The target was a FAS1-like dehydratase domain-containing protein from Pseudonocardia.

Target sequence: MRVGPTFASRLAPVSDPYEVGREAIRAFAAAVGEPDPVYRDPDAARAQGHPDVIAPPTFVVSLTMRSEVQAAADAFGDIDIADVLHRDQSVVYSRPVRAGDRLVVTSGVSSREVDGRRLLALESDVRTTDGEHVCTTNSAVVYSGPVTR

Starting minibinder: MSVDKITVYSVERLDDDDDDDDVLVLGLALDGNGRLFLIRMRRDGDDDDVIIIKSSDVRLDGDDVTYYDPDLKRWVEGRIRR

Computed backbone of the complex, before any changes:
């Protein structure tokens, strides 16, 4: 018998709302190589007119990806994300994500077939718990797997 | 304010670990500024666990991807699915 590794939940996007901390922003900026002090130094961010450090624009990718996977699973049944060939996402911000935000993500999905491929269109709305819109994402996903619905 | 596109590719792990039900589904992301990072997601019966692997721990050569997994504490080989 082989005992596999035990995986504990990490700081993946947890259930709503997600609270954005400075350290999460700094870790992401370091991971993706974004050196601008606006992402780690509150004084630098305030000098640019922000109330606190802001997140790099790609920071929301993990939040929206998780919500979109759940929306696709709800709509189409079991979706194997290993069958996603690629996903393109664009984001339109009302304002940057910043430390102190408490975010809720709501996602919708539709699909169509084009030339034997299934294309998923996903739209995610990111806003604070107080109702302030932060960004809207649109994702195009090429999916090669079966669906059960 | 608007943001450049992000493209995420599926990456298939190539190691022969017999613990396939613990296999993580990996995505490789390139932003519009060419910044490379890897999104590691778990796929089991629980919630997804999403981790950003820092760019200095990711190597890309064509479709071949190598990254350091901080949970496995080793370098892992993968390949972009096309």
């Amino acid at each position: 018998m082989r005992v596999g590794p035990t995986f504990a939940s990490r700081l993946a996007p947890v259930s709503d709302p997600y609270e954005v901390g400075r350290e999460a922003i700094r870790a992401f900026a370091a991971a993706v190589g974004e050196p601008d002090p606006v992402y780690r130094d509150p004084d630098a961010a305030r000098a640019q007119g922000h109330p606190d450090v802001i997140a790099p624009p790609t920071f929301v990718v993990s939040l929206t990806m998780r919500s979109e996977v759940q929306a696709a699973a709800d709509a189409f049944g079991d979706i194997d994300i290993a069958d996603v060939l690629h996903r393109d996402q664009s984001v339109v911000y009302s304002r940057p994500v910043r430390a102190g935000d408490r975010l809720v993500v709501t996602s919708g999905v539709s699909s169509r077939e084009v030339d034997g491929r299934r294309l998923l269109a996903l739209e995610s709305d990111v806003r604070t718990t107080d109702g302030e819109h932060v960004c809207t994402t649109n994702s195009a996903v090429v999916y090669s797997g079966p669906v059960t619905r | 304010m608007s943001v450049d596109k992000i493209t995420v590719y599926s990456v298939e792990r190539l190691d022969d670990d017999d613990d396939d039900d613990d296999v993580l589904v990996l995505g490789l992301a390139l932003d519009g500024n060419g910044r490379l990072f890897l999104i590691r997601m778990r796929r089991d019966g629980d919630d997804d666990d999403v981790i950003i692997i820092k760019s200095s721990d990711v190597r890309l050569d064509g479709d071949d991807v190598t990254y350091y997994d901080p949970d496995l504490k080793r370098w892992v080989e993968g390949r972009i699915r096309r």

Every structure and outcome here was predicted by computer, and none was measured in the lab.

## Design 1: R35F

We began with R35F in the binder: likely a poorer binder than the starting design, which we kept. Arg35, in a loop, had formed a salt bridge with the target's Glu34. Phenylalanine has no charge to offer that acid, and the complex could no longer be modelled with confidence.

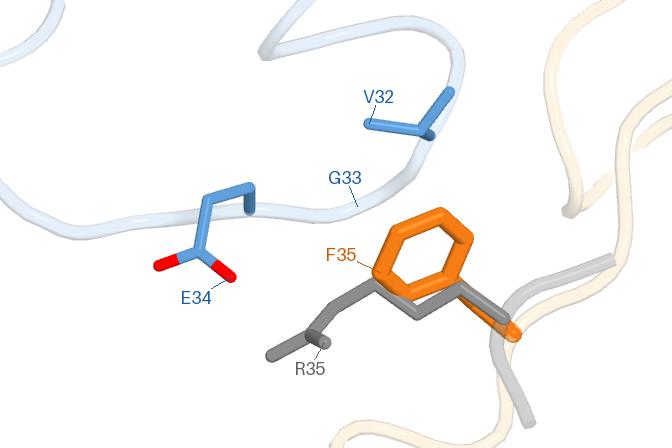
R35F beside the target's Val32, Gly33 and Glu34, with the old side chain gray, the new one orange and target residues blue. Dashes in these pictures mark polar contacts in a single prediction; the text follows the consensus of the predictions, so the two can differ.

## Design 2: R35W

Honestly, R35W looked like a step backward in the prediction, and it was dropped. Tryptophan also gave up the bridge to the target's Glu34, and the pose was again uncertain. Perhaps a bulky ring suited this acidic spot poorly.

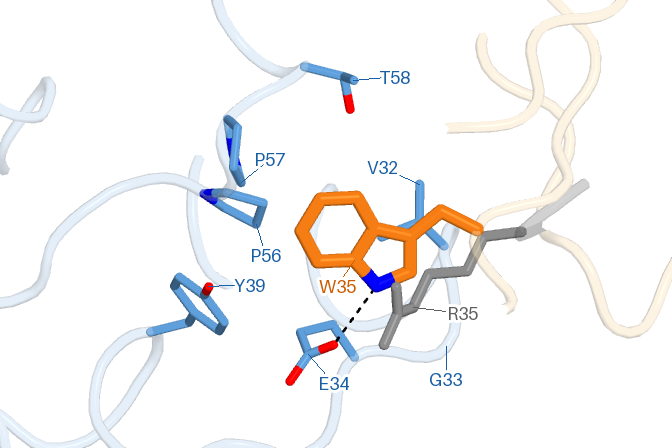
R35W with the target's Val32 to Glu34 and Pro56 to Thr58.

## Design 3: V3A and D47I

The predicted affinity of the V3A, D47I variant came out about even, so we stayed with the starting design. Like the valine before it, the binder's Ala3 only grazed the target. On the fourth strand, Ile47 traded a salt bridge with the target's Arg66 for packing against it, possibly a fair exchange.

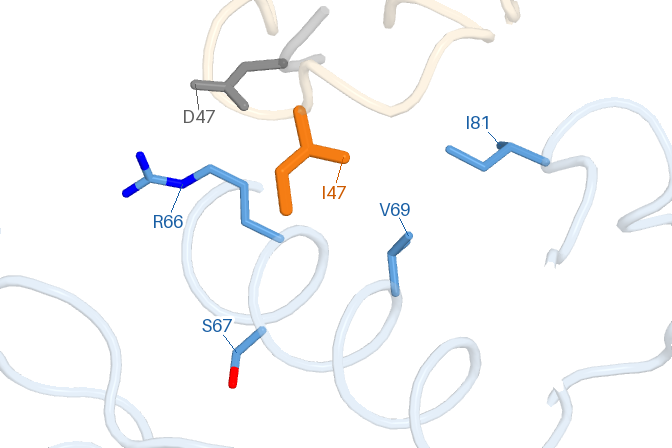
D47I near the target's Arg66 and Val69, with the old binder overlaid on the new pose.

## Design 4: V3R and D4H

The V3R, D4H variant was predicted to be a far stronger binder, and it became the working design. Both positions, on the binder's first strand, had hardly reached the target. Now Arg3 lay against the target's Val92, while His4 packed on Pro57 and Tyr93 and made a backbone hydrogen bond with Val91.

The pose shifted too. The binder's Ile6, Leu26 and Leu28 gained the target's Val91, Met65 and Val61, respectively, and Arg35 let go of Glu34, so that bridge was evidently dispensable. Better strand pairing and hydrophobic packing probably explained the gain, though neither swap could claim it alone.

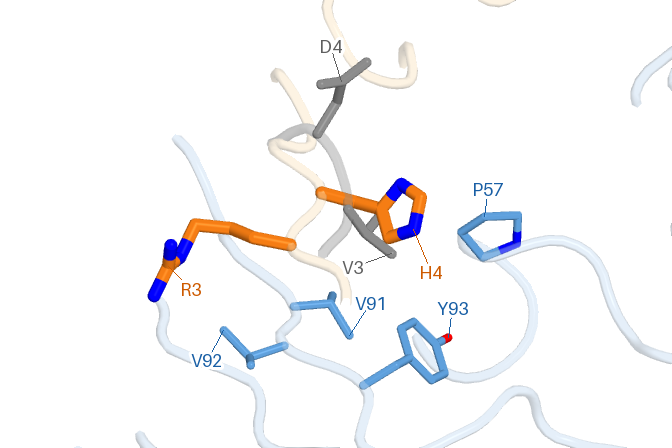
V3R and D4H with the target's Pro57, Val91, Val92 and Tyr93.

## Design 5: R82H

Next came R82H. Predicted verdict: a large loss, and we set it aside. At the binder's tail, arginine and histidine alike only brushed the target. Farther off, the binder's Ile6, Leu28 and Leu30 lost hydrophobic contacts, but nothing local explained why.

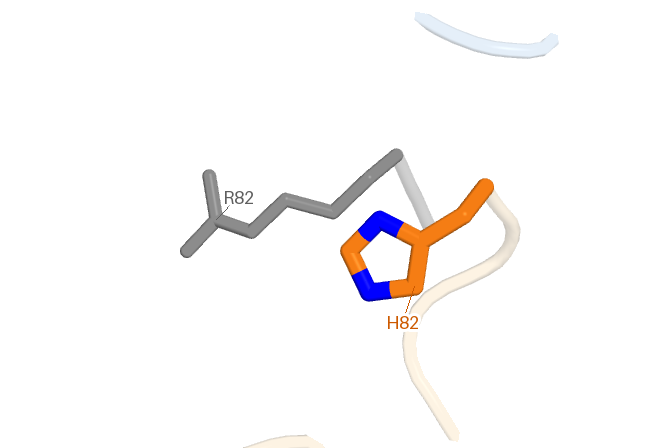
R82H, with no target residue close enough to draw.

## Design 6: L30V

L30V was expected to lower affinity sharply, so the leucine stayed. From the binder's second strand, Leu30 had rested on the target's Pro57 and Thr58. Valine, a carbon shorter, held no steady contact, and the binder's Leu28 lost the target's Val61. Reach seemed to matter as well as hydrophobicity.

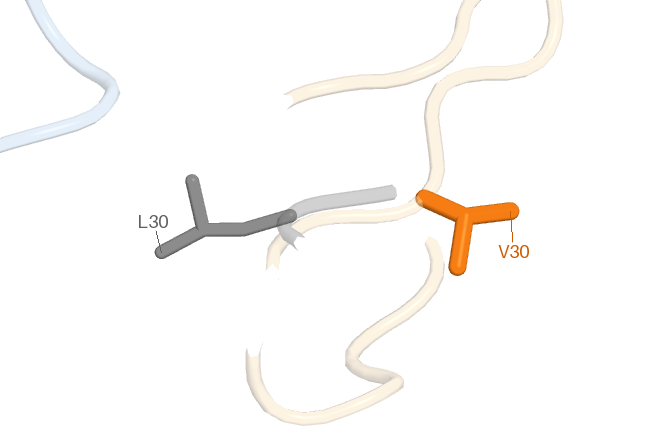
L30V, with the old binder overlaid on the new pose and no target residue within drawing range.

## Design 7: L30H and S55D

L30H with S55D: likely a much poorer binder than the working design, which stood. Histidine put a polar ring where leucine had met the target's Pro57 and Thr58. Aspartate brought charge to a loop where the binder's Ser55 had hydrogen-bonded to the backbone of the target's Ala31 and Val32. No reliable pose emerged, and either swap could have been responsible.

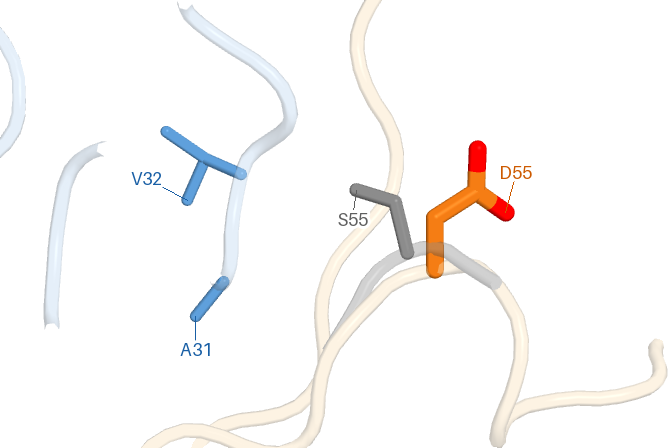
S55D beside the target's Ala31 and Val32.

## Design 8: K54Q

Honestly, K54Q looked like a big step backward in the prediction, and we kept lysine. Either side chain, on the binder's fourth strand, packed against the target's Ala31, so that contact offered no explanation. Elsewhere, the binder's Ile6, Leu26 and Leu28 lost the packing gained in design 4.

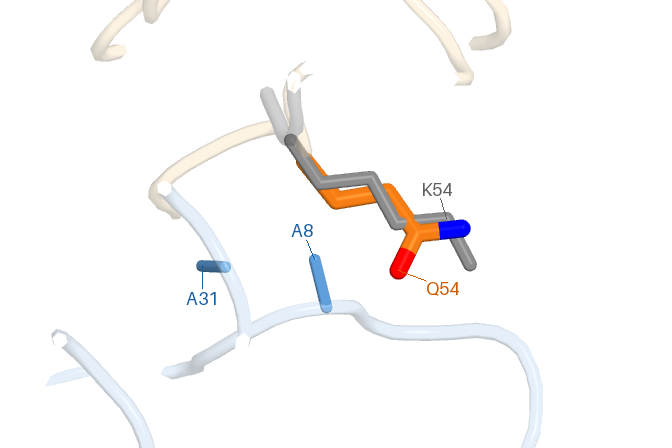
K54Q near the target's Ala8 and Ala31.

## Design 9: R82W

The computed affinity of R82W came out far behind the working design, which stayed. Tryptophan at the tail merely skimmed the target's Leu85 and Arg117, while the binder's Ile6, Leu26 and Leu28 again lost packing. Both replacements for Arg82 removed a positive charge, which may have mattered indirectly.

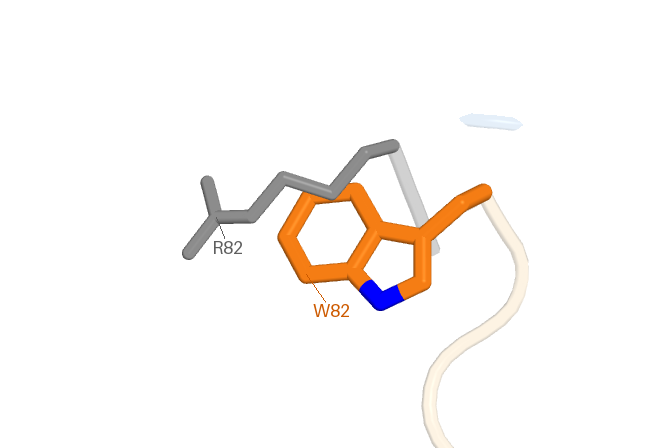
R82W, with no target residue near enough to show.

## Design 10: D22P

The D22P variant was modelled as a weaker binder and was not kept. Neither residue made steady contact with the target. Proline lacks a backbone NH and may have distorted the binder's second strand, where Leu26 and Leu28 slipped off the target's Met65 and Val61.

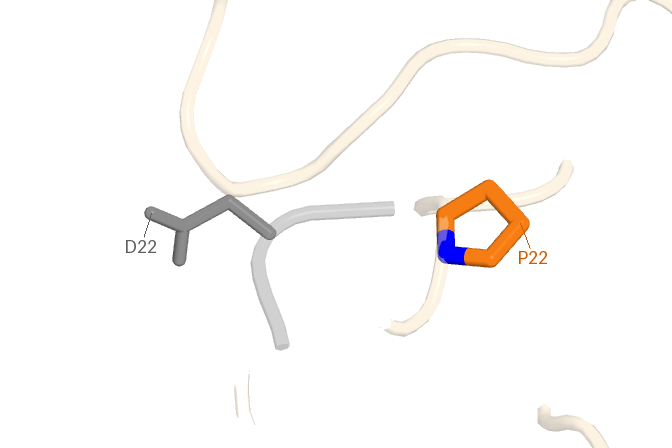
D22P, with the old binder overlaid on the new pose and no target residue close enough to draw.

## Design 11: H4V and K5S

Then came H4V with K5S. Predicted verdict: a large loss, so neither went forward. The binder's Val4 kept the backbone bond to the target's Val91 and the packing on Pro57, but missed Tyr93. Short, neutral Ser5 lost lysine's salt bridge to the target's Asp88, and the pose moved. Backbone pairing alone was apparently not enough.

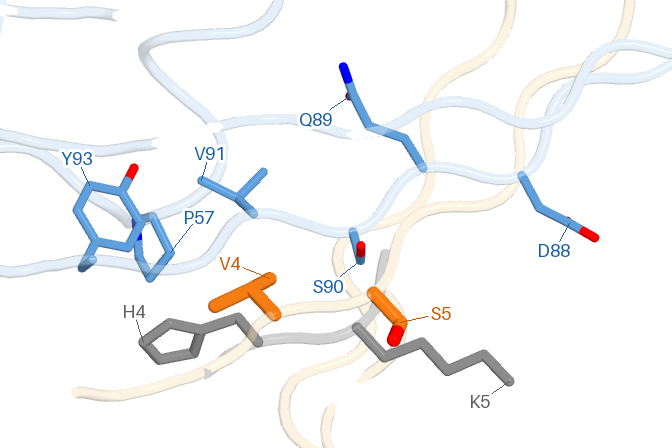
H4V and K5S with the target's Pro57, Asp88, Val91 and Tyr93.

## Design 12: S2T and V8P

Together, S2T and V8P were expected to raise affinity, and this became the working design. On the binder's first strand, Thr2 preserved serine's backbone bond with the target's Tyr93. Pro8 kept valine's packing on the target's Arg87 and Asp88 and added His86. Proline often disrupts strands, but Val8 no longer had a backbone bond to the target to lose. The ring may have fitted well, though the swaps were never separated.

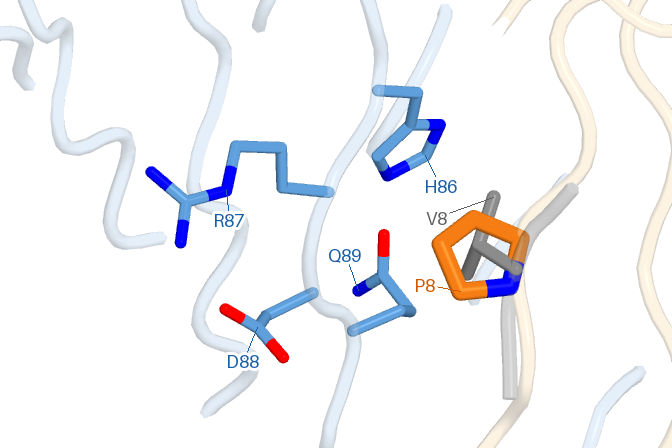
V8P against the target's His86, Arg87, Asp88 and Gln89.

## Design 13: L30D and D47Y

L30D with D47Y: likely a far poorer binder than the working design, and both were discarded. The binder's Asp30 lost leucine's hold on the target's Pro57 and Thr58. In a shifted pose, Tyr47 met the target's Val69 and Ala73, where aspartate had contacted Pro13 and Val14. Given L30V, I would suspect the missing leucine, without clearing the tyrosine.

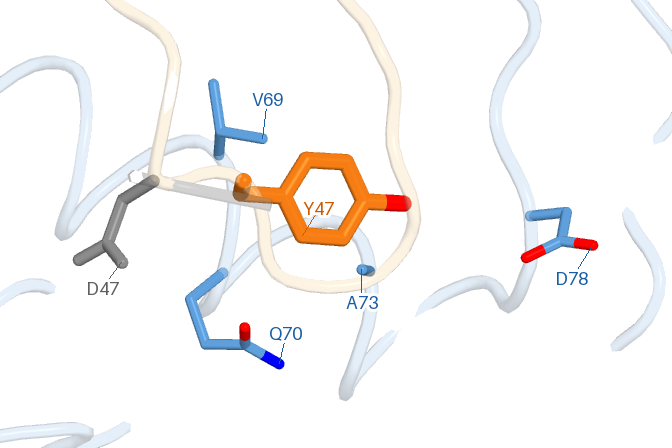
D47Y near the target's Val69 and Ala73, with the old binder overlaid on the new pose.

## Design 14: M1I and S55Y

Honestly, the M1I, S55Y mutant looked like a predicted step backward, and we left it there. At the binder's tip, methionine had packed on the target's Val92 and Ser94, which the shorter isoleucine only grazed. Tyr55 kept serine's contacts and added the target's Gly33, but the binder's Lys5 lost its bridge to Asp88. Those losses may have outweighed the addition.

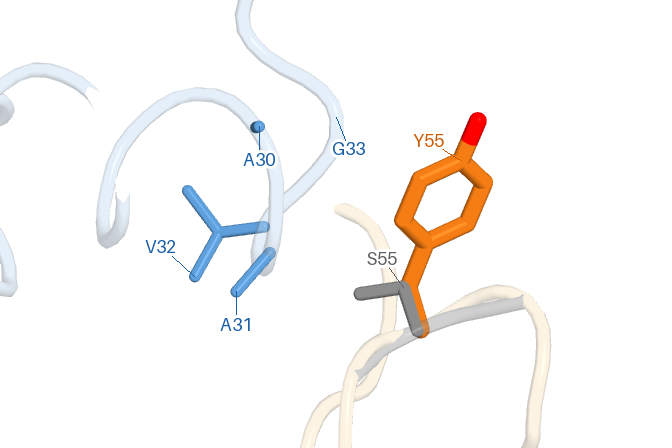
S55Y beside the target's Ala30, Ala31, Val32 and Gly33.

## Design 15: D48L

The predicted affinity of D48L came out ahead, making it the working design. Asp48, on the binder's fourth strand, had scarcely met the target. Leucine settled against Arg66 and Val69 on a target helix, plausibly because it suited valine and the hydrocarbon stem of arginine. The binder's Asp22 also gained a hydrogen bond to the backbone of the target's Ile81, despite nearing the like-charged Asp80.

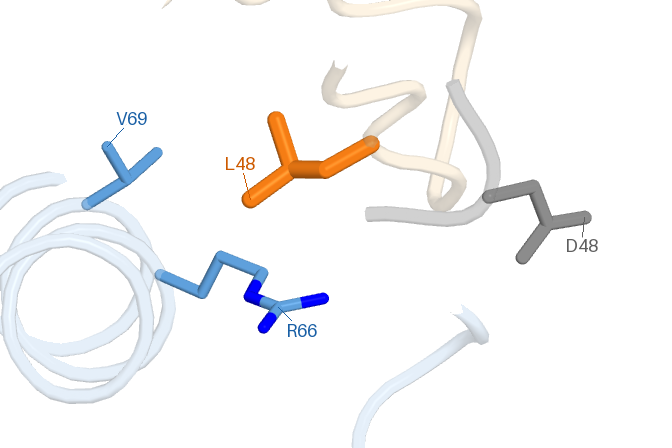
D48L against the target's Arg66 and Val69, with the old binder overlaid on the new pose.

## Design 16: S10T and V11I

The S10T, V11I variant was predicted to bind about as well as the working design, which we retained. On the binder's first strand, Thr10 matched serine, packing on the target's Leu85 and hydrogen-bonding to the backbone of His86. Position 11 made no steady contact either way, so the extra carbons apparently added little.

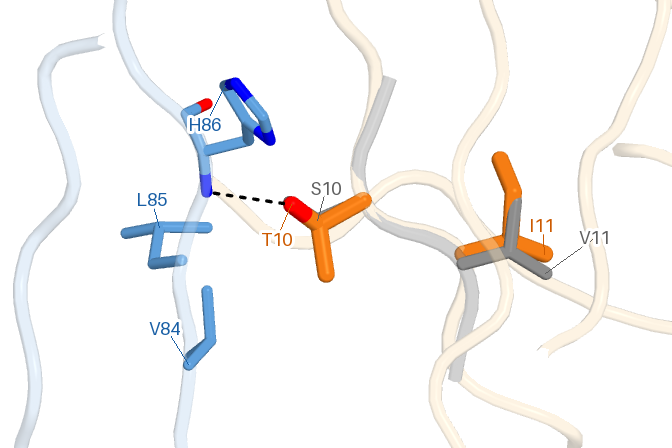
S10T and V11I near the target's Val84, Leu85 and His86.

## Design 17: L24M and L28N

That brought us to L24M with L28N. Predicted verdict: a large loss, and both leucines stayed. On the binder's second strand, Met24 still packed on the target's Ile81, but polar Asn28 lost leucine's contact with Val61. That made Asn28 the likelier cause, though it was never tried alone.

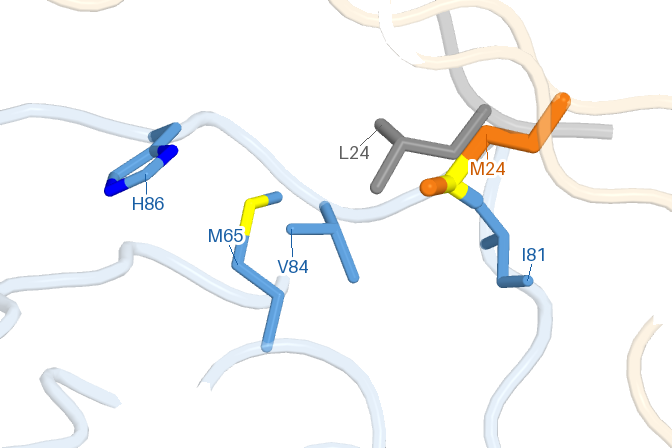
L24M with the target's Met65, Ile81, Val84 and His86.

## What the predictions favored

The best overall was design 15, carrying S2T, V3R, D4H, V8P and D48L. It had a confidently modelled interface and was predicted to bind far better than the start.

Final sequence: MTRHKITPYSVERLDDDDDDDDVLVLGLALDGNGRLFLIRMRRDGDDLDVIIIKSSDVRLDGDDVTYYDPDLKRWVEGRIRR

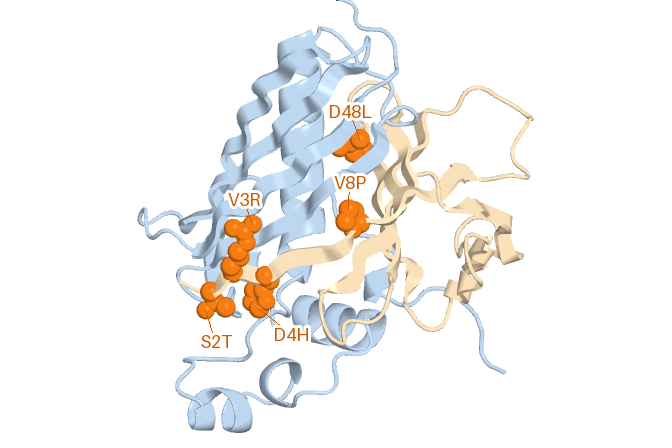
The whole final complex, with the target pale blue, the binder pale orange and side chains changed from the start as orange spheres.

So what did this target want? The predictions favored a binder strand paired with the target's Gln89, Val91 and Tyr93, with long Arg3 against Val92, a ring at position 4 against Pro57 and Tyr93, and compact Pro8 against His86 to Asp88. Serine or threonine served at binder position 10.

They also favored hydrophobic side chains across the binder's sheet: Leu24 on the target's Ile81, Leu26 on Met65, Leu28 on Val61, Leu30 on Pro57 and Thr58, and Leu48 on Arg66 and Val69.

They argued against shortening the binder's Leu30, putting aromatics at 35 or proline at 22 and, on the evidence of paired swaps, making 28 or 30 polar. They also favored keeping the binder's Lys54 and Arg82, for reasons the contacts never revealed.